Biochemist: The target is a bacterial polymerase/histidinol phosphatase N-terminal domain-containing protein, possibly just one domain of it, and the binder is a 63-residue minibinder.

Target sequence: MSLLEIQTLENGAKFYRADLHIHSYGTYASYDVTDTLMTPEKIIDEAIKENISIISITDHNEIGNIQAALNYAVNKNILVIPGVELSTSQGHFLMYFESYENIRSFIGELNISVDK

Starting binder: RRPLRVLDAIVQPADGGPMQPVRIYFYDDDDGDIEAVPIPADVDPDDADDDDGVLFRVRLRRR

Computed backbone of the complex, before any changes:
């Protein structure tokens, strides 16, 4: 459902519960998360249990858990938005992308020197 | 200077502030630059912030 489709609803809103600022555990995830249970699969299972329909894992400068989250969410009643928390000299920014390919392209350009 | 690639994203400051659509420009430099520019919904045509329209800029490390 797009934002435009939501805005055209005439009577009482249909609410979707969302958590768009989640840090996860992992080697290429949020380094400050020590809870080993914060895996992408567990995060998704807990979100579903709590009736959360939309999540984004926004790890610090890393996207290592994004593909696993997207794969685990297939055929489940939850939307996973590819995301990252980017640290810049102008501050920290939560960023949300339309697809894994887009966020991988963005992060890949940031990490050219590391990934090559 | 021409960007090699453009991506759109939604961006929000992590310490608070509104979500906004942003266009991300990738430039072909030896150092490389990424510039994130808000997509304005309503912009004064004579505004003084055309160079200040960049939300953030990232200079890529070269190896």
């Amino acid at each position: 459902m797009s934002l435009l489709e939501i805005q055209t609803l005439e009577n009482g809103a249909k609410f979707y519960r969302a958590d768009l600022h989640i840090h996860s555990y992992g080697t290429y995830a949020s380094y400050d998360v020590t809870d080993t249970l914060m895996t992408p699969e567990k995060i998704i299972d807990e979100a579903i249990k709590e009736n959360i329909s939309i999540i984004s894992i926004t790890d610090h400068n890393e996207i290592g858990n994004i593909q696993a989250a997207l794969n685990y969410a297939v055929n489940k009643n939850i939307l996973v938005i590819p995301g990252v928390e980017l640290s810049t000299s102008q501050g920290h920014f939560l960023m949300y992308f339309e697809s894994y390919e887009n966020i991988r392209s963005f992060i890949g350009e940031l990490n050219i020197s590391v990934d090559k | 200077r021409r960007p090699l690639r453009v991506l759109d994203a939604i961006v929000q400051p992590a310490d608070g502030g509104p979500m906004q659509p942003v266009r991300i420009y990738f430039y072909d430099d030896d150092d490389g630059d990424i510039e994130a520019v808000p997509i304005p919904a309503d912009v004064d045509p004579d505004d003084a912030d055309d160079d200040d329209g960049v939300l953030f800029r990232v200079r890529l490390r070269r190896r």

Where is the site?

Structural biologist: The binder's first strand pairs with the target strand running from His92 to Tyr96, while its sheet covers target Phe93, Met95, Phe97 and, on a helix, Phe106. All structures and effects here come from comparing computed models, not from measurement.

Biochemist: Binder Leu7 rests against target Asn102 and Phe106. Briefly, how does Leu7Gln change binding?

Structural biologist: It leaves predicted binding as is, so the starting design remains the incumbent, our best so far. Gln7 meets target Phe97 and hydrogen-bonds to the Asn102 backbone, perhaps offsetting the lost hydrophobic contact.

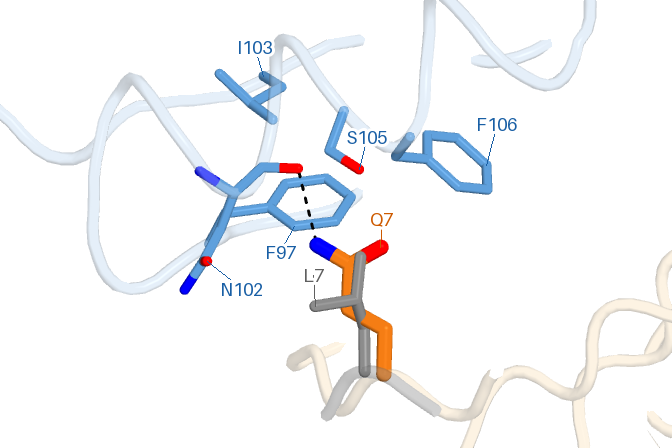
Leu7Gln, with the old side chain gray, the new one orange, and target residues including Phe97, Asn102 and Phe106 blue. Each close-up shows one of several predicted models, with close polar atoms joined by dashes; the discussion ignores those that don't recur across predictions.

Biochemist: Binder Arg57 hydrogen-bonds through its backbone to target Gln90. If built, would Arg57Leu beat the incumbent?

Structural biologist: Probably not; it is predicted to fall far short. The binder finds no reliable placement. Leucine could make the same backbone bond, so the contacts don't explain this.

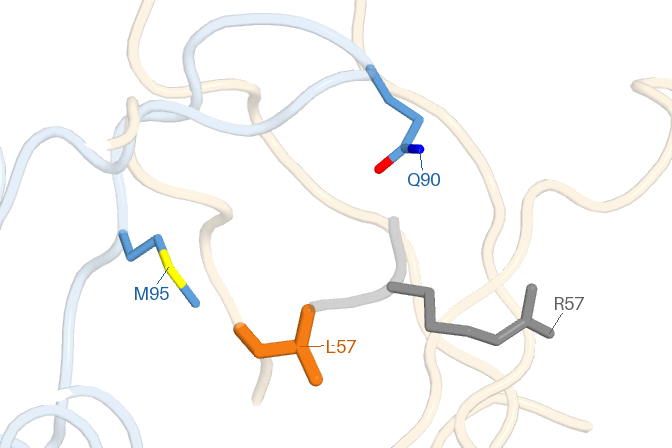
Arg57Leu laid onto the earlier pose, beside target Gln90 and Met95.

Biochemist: Binder Phe26 touches target Phe106 and Glu109, and binder Leu55 touches target Phe93. Is Phe26Trp with Leu55Ile a gain or a loss?

Structural biologist: Seemingly a large loss, with no trustworthy complex predicted. The bulkier ring or the beta-branched isoleucine may fit poorly, but their effects can't be separated.

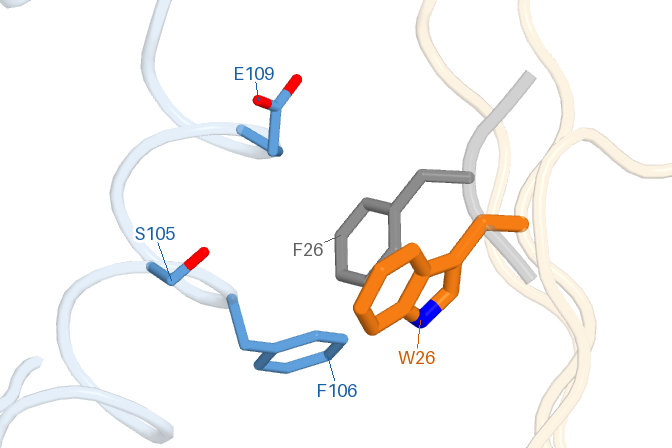
Phe26Trp laid onto the earlier pose, near target Ser105, Phe106 and Glu109.

Biochemist: Binder Val11 sits on target Phe93 and Met95. Does Val11Ala cost us anything?

Structural biologist: No cost; modelled binding holds, though valine stays. Ala11 keeps Met95, while binder Pro13 picks up target Phe93 and binder Leu7 reaches target Phe97, which may compensate.

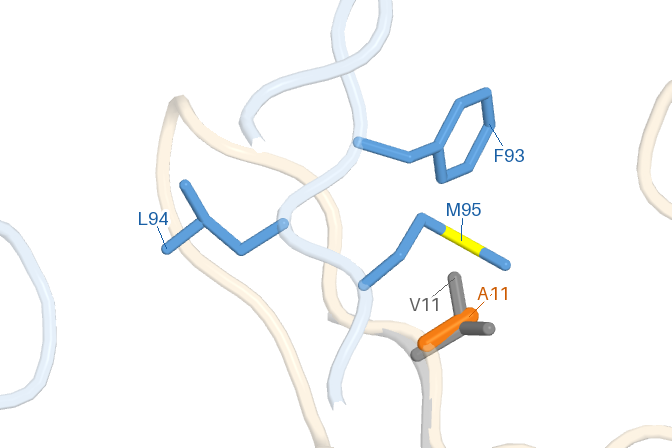
Val11Ala beside target Phe93, Leu94 and Met95.

Biochemist: Binder Arg5 hydrogen-bonds to target Ser105. What does Arg5Gln do to binding?

Structural biologist: Predicted binding is about the same, and the incumbent stands. Gln5 only grazes target Ser105 and Glu109, suggesting that the hydrogen bond contributes little.

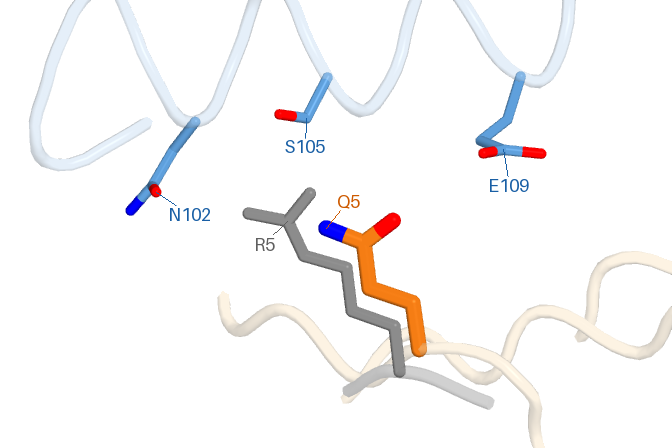
Arg5Gln near target Asn102, Ser105 and Glu109.

Biochemist: Binder Val11 covers target Phe93 and Met95, and binder Ile24 covers target Phe97 and Phe106. Would Val11Arg with Ile24Val outdo the incumbent?

Structural biologist: Probably not; it is computed to be far worse. Arg11 keeps Phe93, Val24 merely brushes Met95, and the binder shifts, breaking its Ala14 backbone bond to target His92. A charge on a hydrophobic patch, a shortened side chain, or both could be responsible.

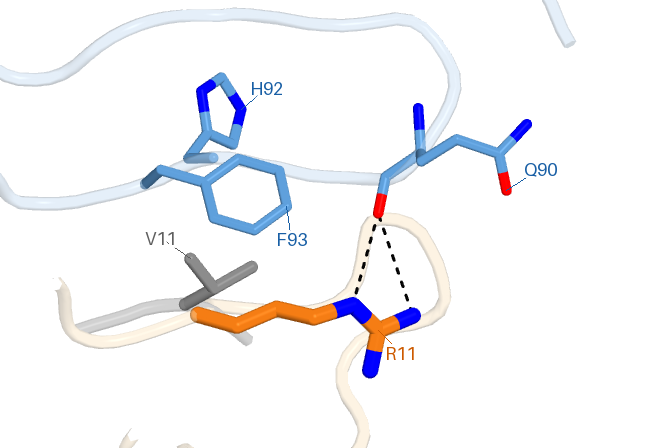
Val11Arg near target Gln90, His92 and Phe93, with the old binder laid onto the new pose.

Biochemist: Staying with binder Val11, over target Phe93 and Met95, do you see Val11Phe as a gain or a loss?

Structural biologist: A loss, by prediction. Phe11 meets target Gln90, Gly91 and Phe93, but the binder moves and its Ile10 loses backbone pairing with target Tyr96. The ring seems too large to let the strands pair as before.

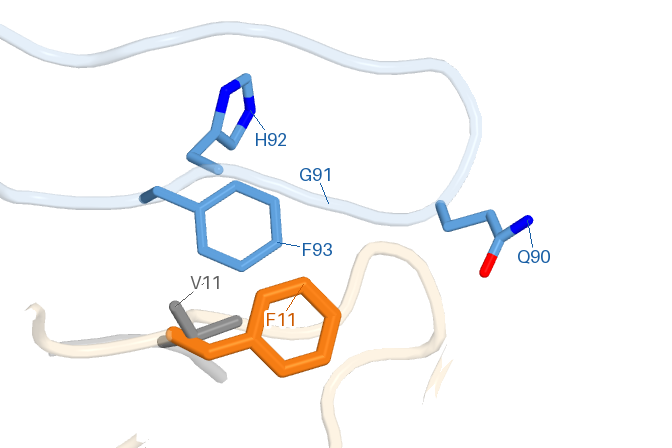
Val11Phe near target Gln90, Gly91 and Phe93, with the old binder laid onto the new pose.

Biochemist: Binder Phe56 nestles among target Leu86, Thr88, Gln90, Phe93 and Met95. Is there any cost to Phe56Tyr?

Structural biologist: Yes, predicted binding drops steeply, and no convincing arrangement emerges. Tyrosine adds only a hydroxyl, which may lack room or a hydrogen-bond partner in this largely hydrophobic pocket.

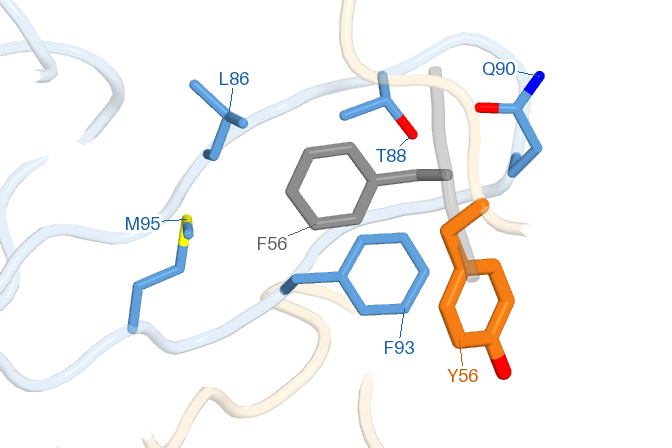
Phe56Tyr laid onto the earlier pose, among target Leu86, Thr88, Phe93 and Met95.

Biochemist: Binder Phe56 fills that pocket, and binder Ile24 lies on target Phe97 and Phe106. How does Ile24Ser with Phe56Ala change binding?

Structural biologist: It severely erodes modelled binding, leaving the binder's position uncertain. Both mutations remove hydrophobic surface, a plausible cause, though neither is isolated.

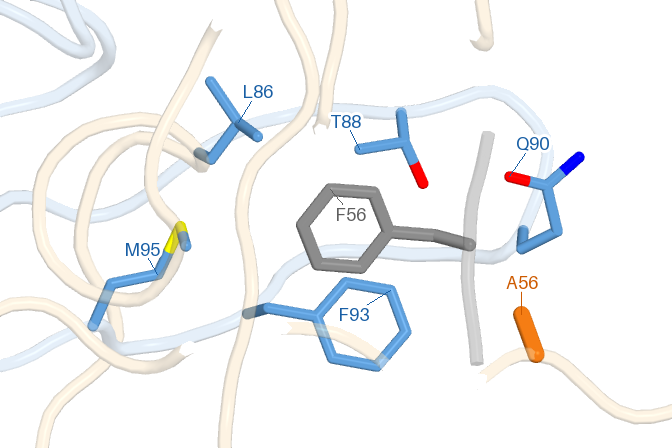
Phe56Ala laid onto the earlier pose, among target Leu86, Thr88, Phe93 and Met95.

Biochemist: Binder Phe26 leans on target Phe106 and Glu109. Would a Phe26Asn design beat the incumbent?

Structural biologist: Probably not; it is expected to trail badly, with no dependable docking. A short polar amide is probably a poor partner for the Phe106 ring.

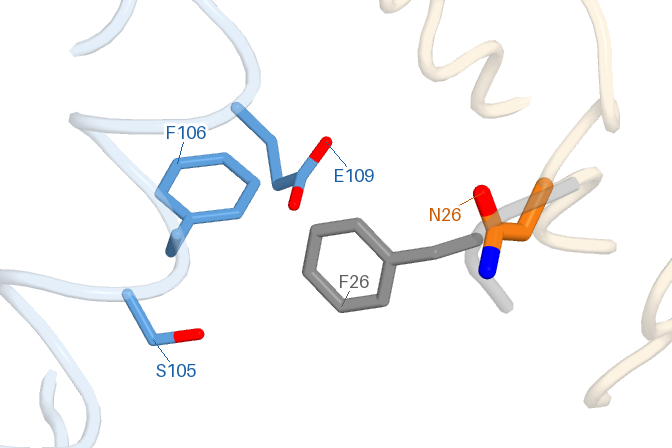
Phe26Asn laid onto the earlier pose, near target Ser105, Phe106 and Glu109.

Biochemist: Binder Leu7 touches target Asn102 and Phe106, and the binder's Arg57 backbone bonds to target Gln90. Is Leu7Met with Arg57Asp a gain or a loss?

Structural biologist: Seemingly a heavy loss; the prediction settles on no clear complex. Given Arg57Leu, I suspect the aspartate, which reverses the charge and suits strands poorly, but this pair alone can't establish that.

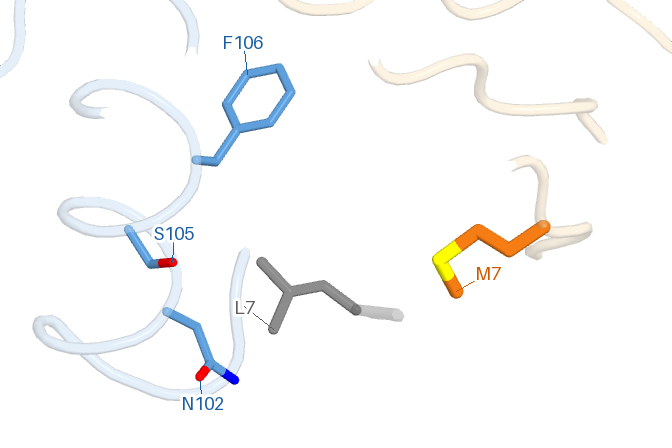
Leu7Met laid onto the earlier pose, near target Asn102, Ser105 and Phe106.

Biochemist: Does Leu7Met alone, replacing that leucine against target Asn102 and Phe106, cost us anything?

Structural biologist: No, it gains predicted binding and becomes the incumbent. Met7 keeps both contacts and adds target Phe97, probably through its longer, flexible reach. That points to Arg57Asp as the problem in the pair. The binder's Arg57 backbone bond disappears here, as do its Ile34 and Leu55 contacts, so these look dispensable.

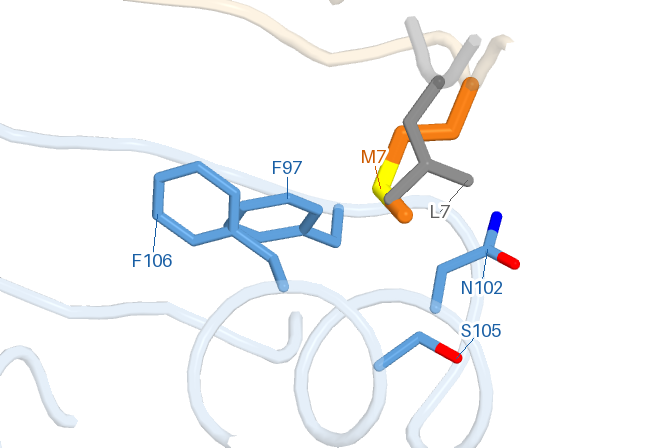
Leu7Met among target Phe97, Asn102, Ser105 and Phe106.

Biochemist: With Met7 carried forward, binder Asp8 lies near target Glu98, both negative. How does Asp8Ser affect binding?

Structural biologist: It erodes predicted binding, so Asp8 stays. Ser8 scarcely reaches target Phe97. The like-charge pairing is gone and the binder's Ile34, Leu55 and Arg57 contacts return, so the contacts don't account for the decline.

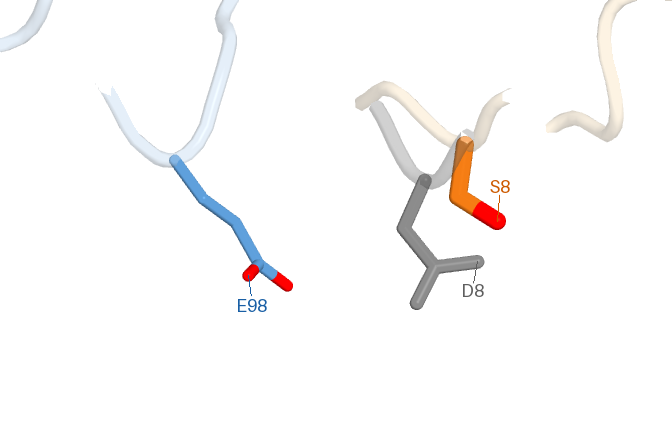
Asp8Ser beside target Glu98.

Biochemist: Binder Ala14 tucks against target Glu85, His92 and Leu94, pairing backbones with His92, while binder Val11 touches target Phe93 and Met95. Would Val11Arg with Ala14Asp beat the incumbent?

Structural biologist: Probably not; the models put it far behind. The binder shifts, Arg11 keeps only Phe93, and Asp14 hydrogen-bonds to His92 without the old packing or backbone pairing. Aspartate may be unwelcome near Glu85, but Arg11 also appears in an earlier displaced design, so either could matter.

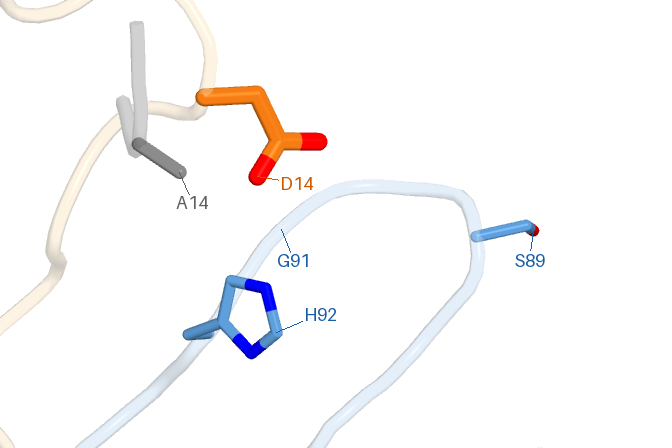
Ala14Asp near target Ser89, Gly91 and His92, with the old binder laid onto the new pose.

Biochemist: Binder Phe26 now touches just target Phe106, and binder Pro38 has no lasting contact. Is Phe26Met with Pro38Val a gain or a loss?

Structural biologist: A predicted gain, and both join Met7 in the incumbent. Met26 keeps Phe106, and Val38 skims target Met95. Binder Ile24 adds Met95, and binder Val58 adds target Leu86 and Thr88. A pliable methionine or a better strand former than proline may help the sheet settle, but neither can take the credit alone.

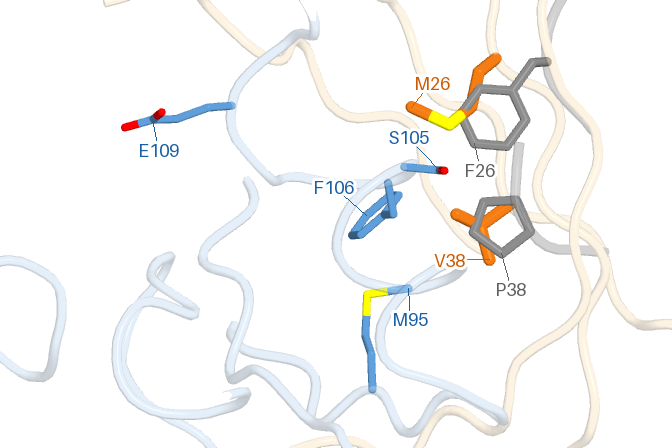
Phe26Met and Pro38Val with target Met95, Ser105, Phe106 and Glu109.

Biochemist: Binder Phe56 now contacts target Leu86, Thr88, Phe93 and Met95. Does Phe56Pro cost anything?

Structural biologist: Yes, computed binding weakens, so phenylalanine stays. Pro56 touches target Thr88, Gln90 and Lys116, while binder Leu55 takes over Phe93 and Met95. That apparently can't replace the aromatic ring, and proline may also distort the strand.

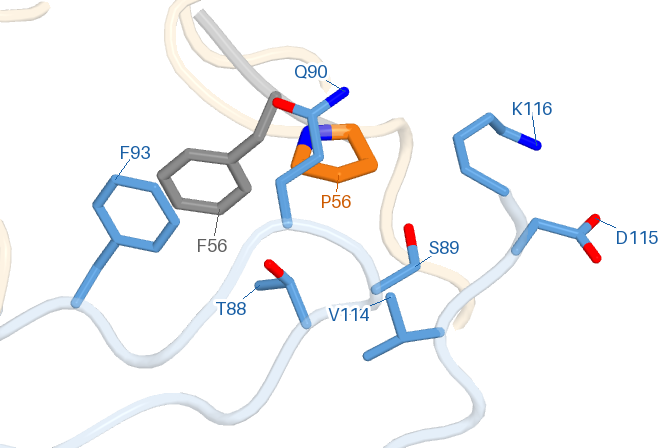
Phe56Pro near target Thr88, Gln90, Phe93 and Lys116.

Biochemist: Binder Met7 now lies against target Phe97, Ser105 and Phe106, and binder Asp52, in a loop, has no consistent contact. How does Met7Leu with Asp52Ala change binding?

Structural biologist: It leaves expected binding about level, and the incumbent stands. Leu7 gives up Phe97, and Ala52 finds no regular partner. Methionine may matter less in this background, or Asp52Ala may offset its removal.

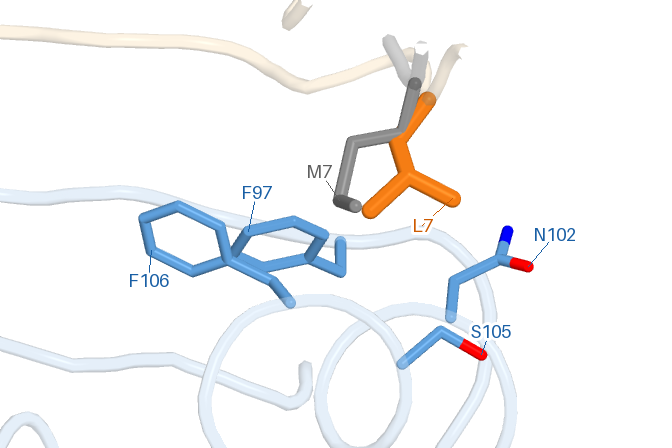
Met7Leu among target Phe97, Asn102, Ser105 and Phe106.

Biochemist: Which design is best overall?

Structural biologist: The one carrying Leu7Met, Phe26Met and Pro38Val. It is predicted to bind far better than the start, with a confidently modelled interface.

Its sequence: RRPLRVMDAIVQPADGGPMQPVRIYMYDDDDGDIEAVVIPADVDPDDADDDDGVLFRVRLRRR

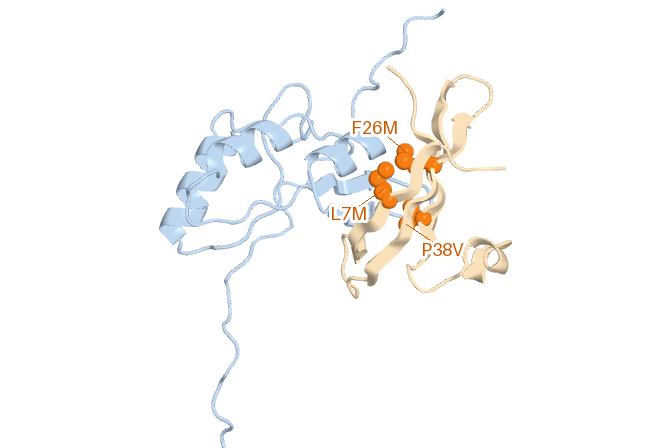
The whole final complex, with the target pale blue, the binder pale orange, and the Leu7Met, Phe26Met and Pro38Val side chains as orange spheres.

Biochemist: So what does this target want from a binder?

Structural biologist: The predictions favor a paired strand backed by fitted hydrophobic side chains. Binder Ile10, Gln12 and Ala14 pair backbones with target Tyr96, Leu94 and His92. Binder position 11 is best kept small, as valine or alanine, and position 56 favors phenylalanine over tyrosine or proline against target Leu86, Phe93 and Met95.

Around target Phe97 and Phe106, the models favor binder Met7, Ile24 and Met26, the last tested only together with Val38. Position 7 is fairly tolerant, whereas position 26 appears to need a hydrophobic side chain.

In the binder, they argue against bulk at 11, asparagine at 26, and the combinations that put charge at 11 and 14 or shrink 24. They also favor keeping Arg57 and Asp8, although the contacts don't reveal why.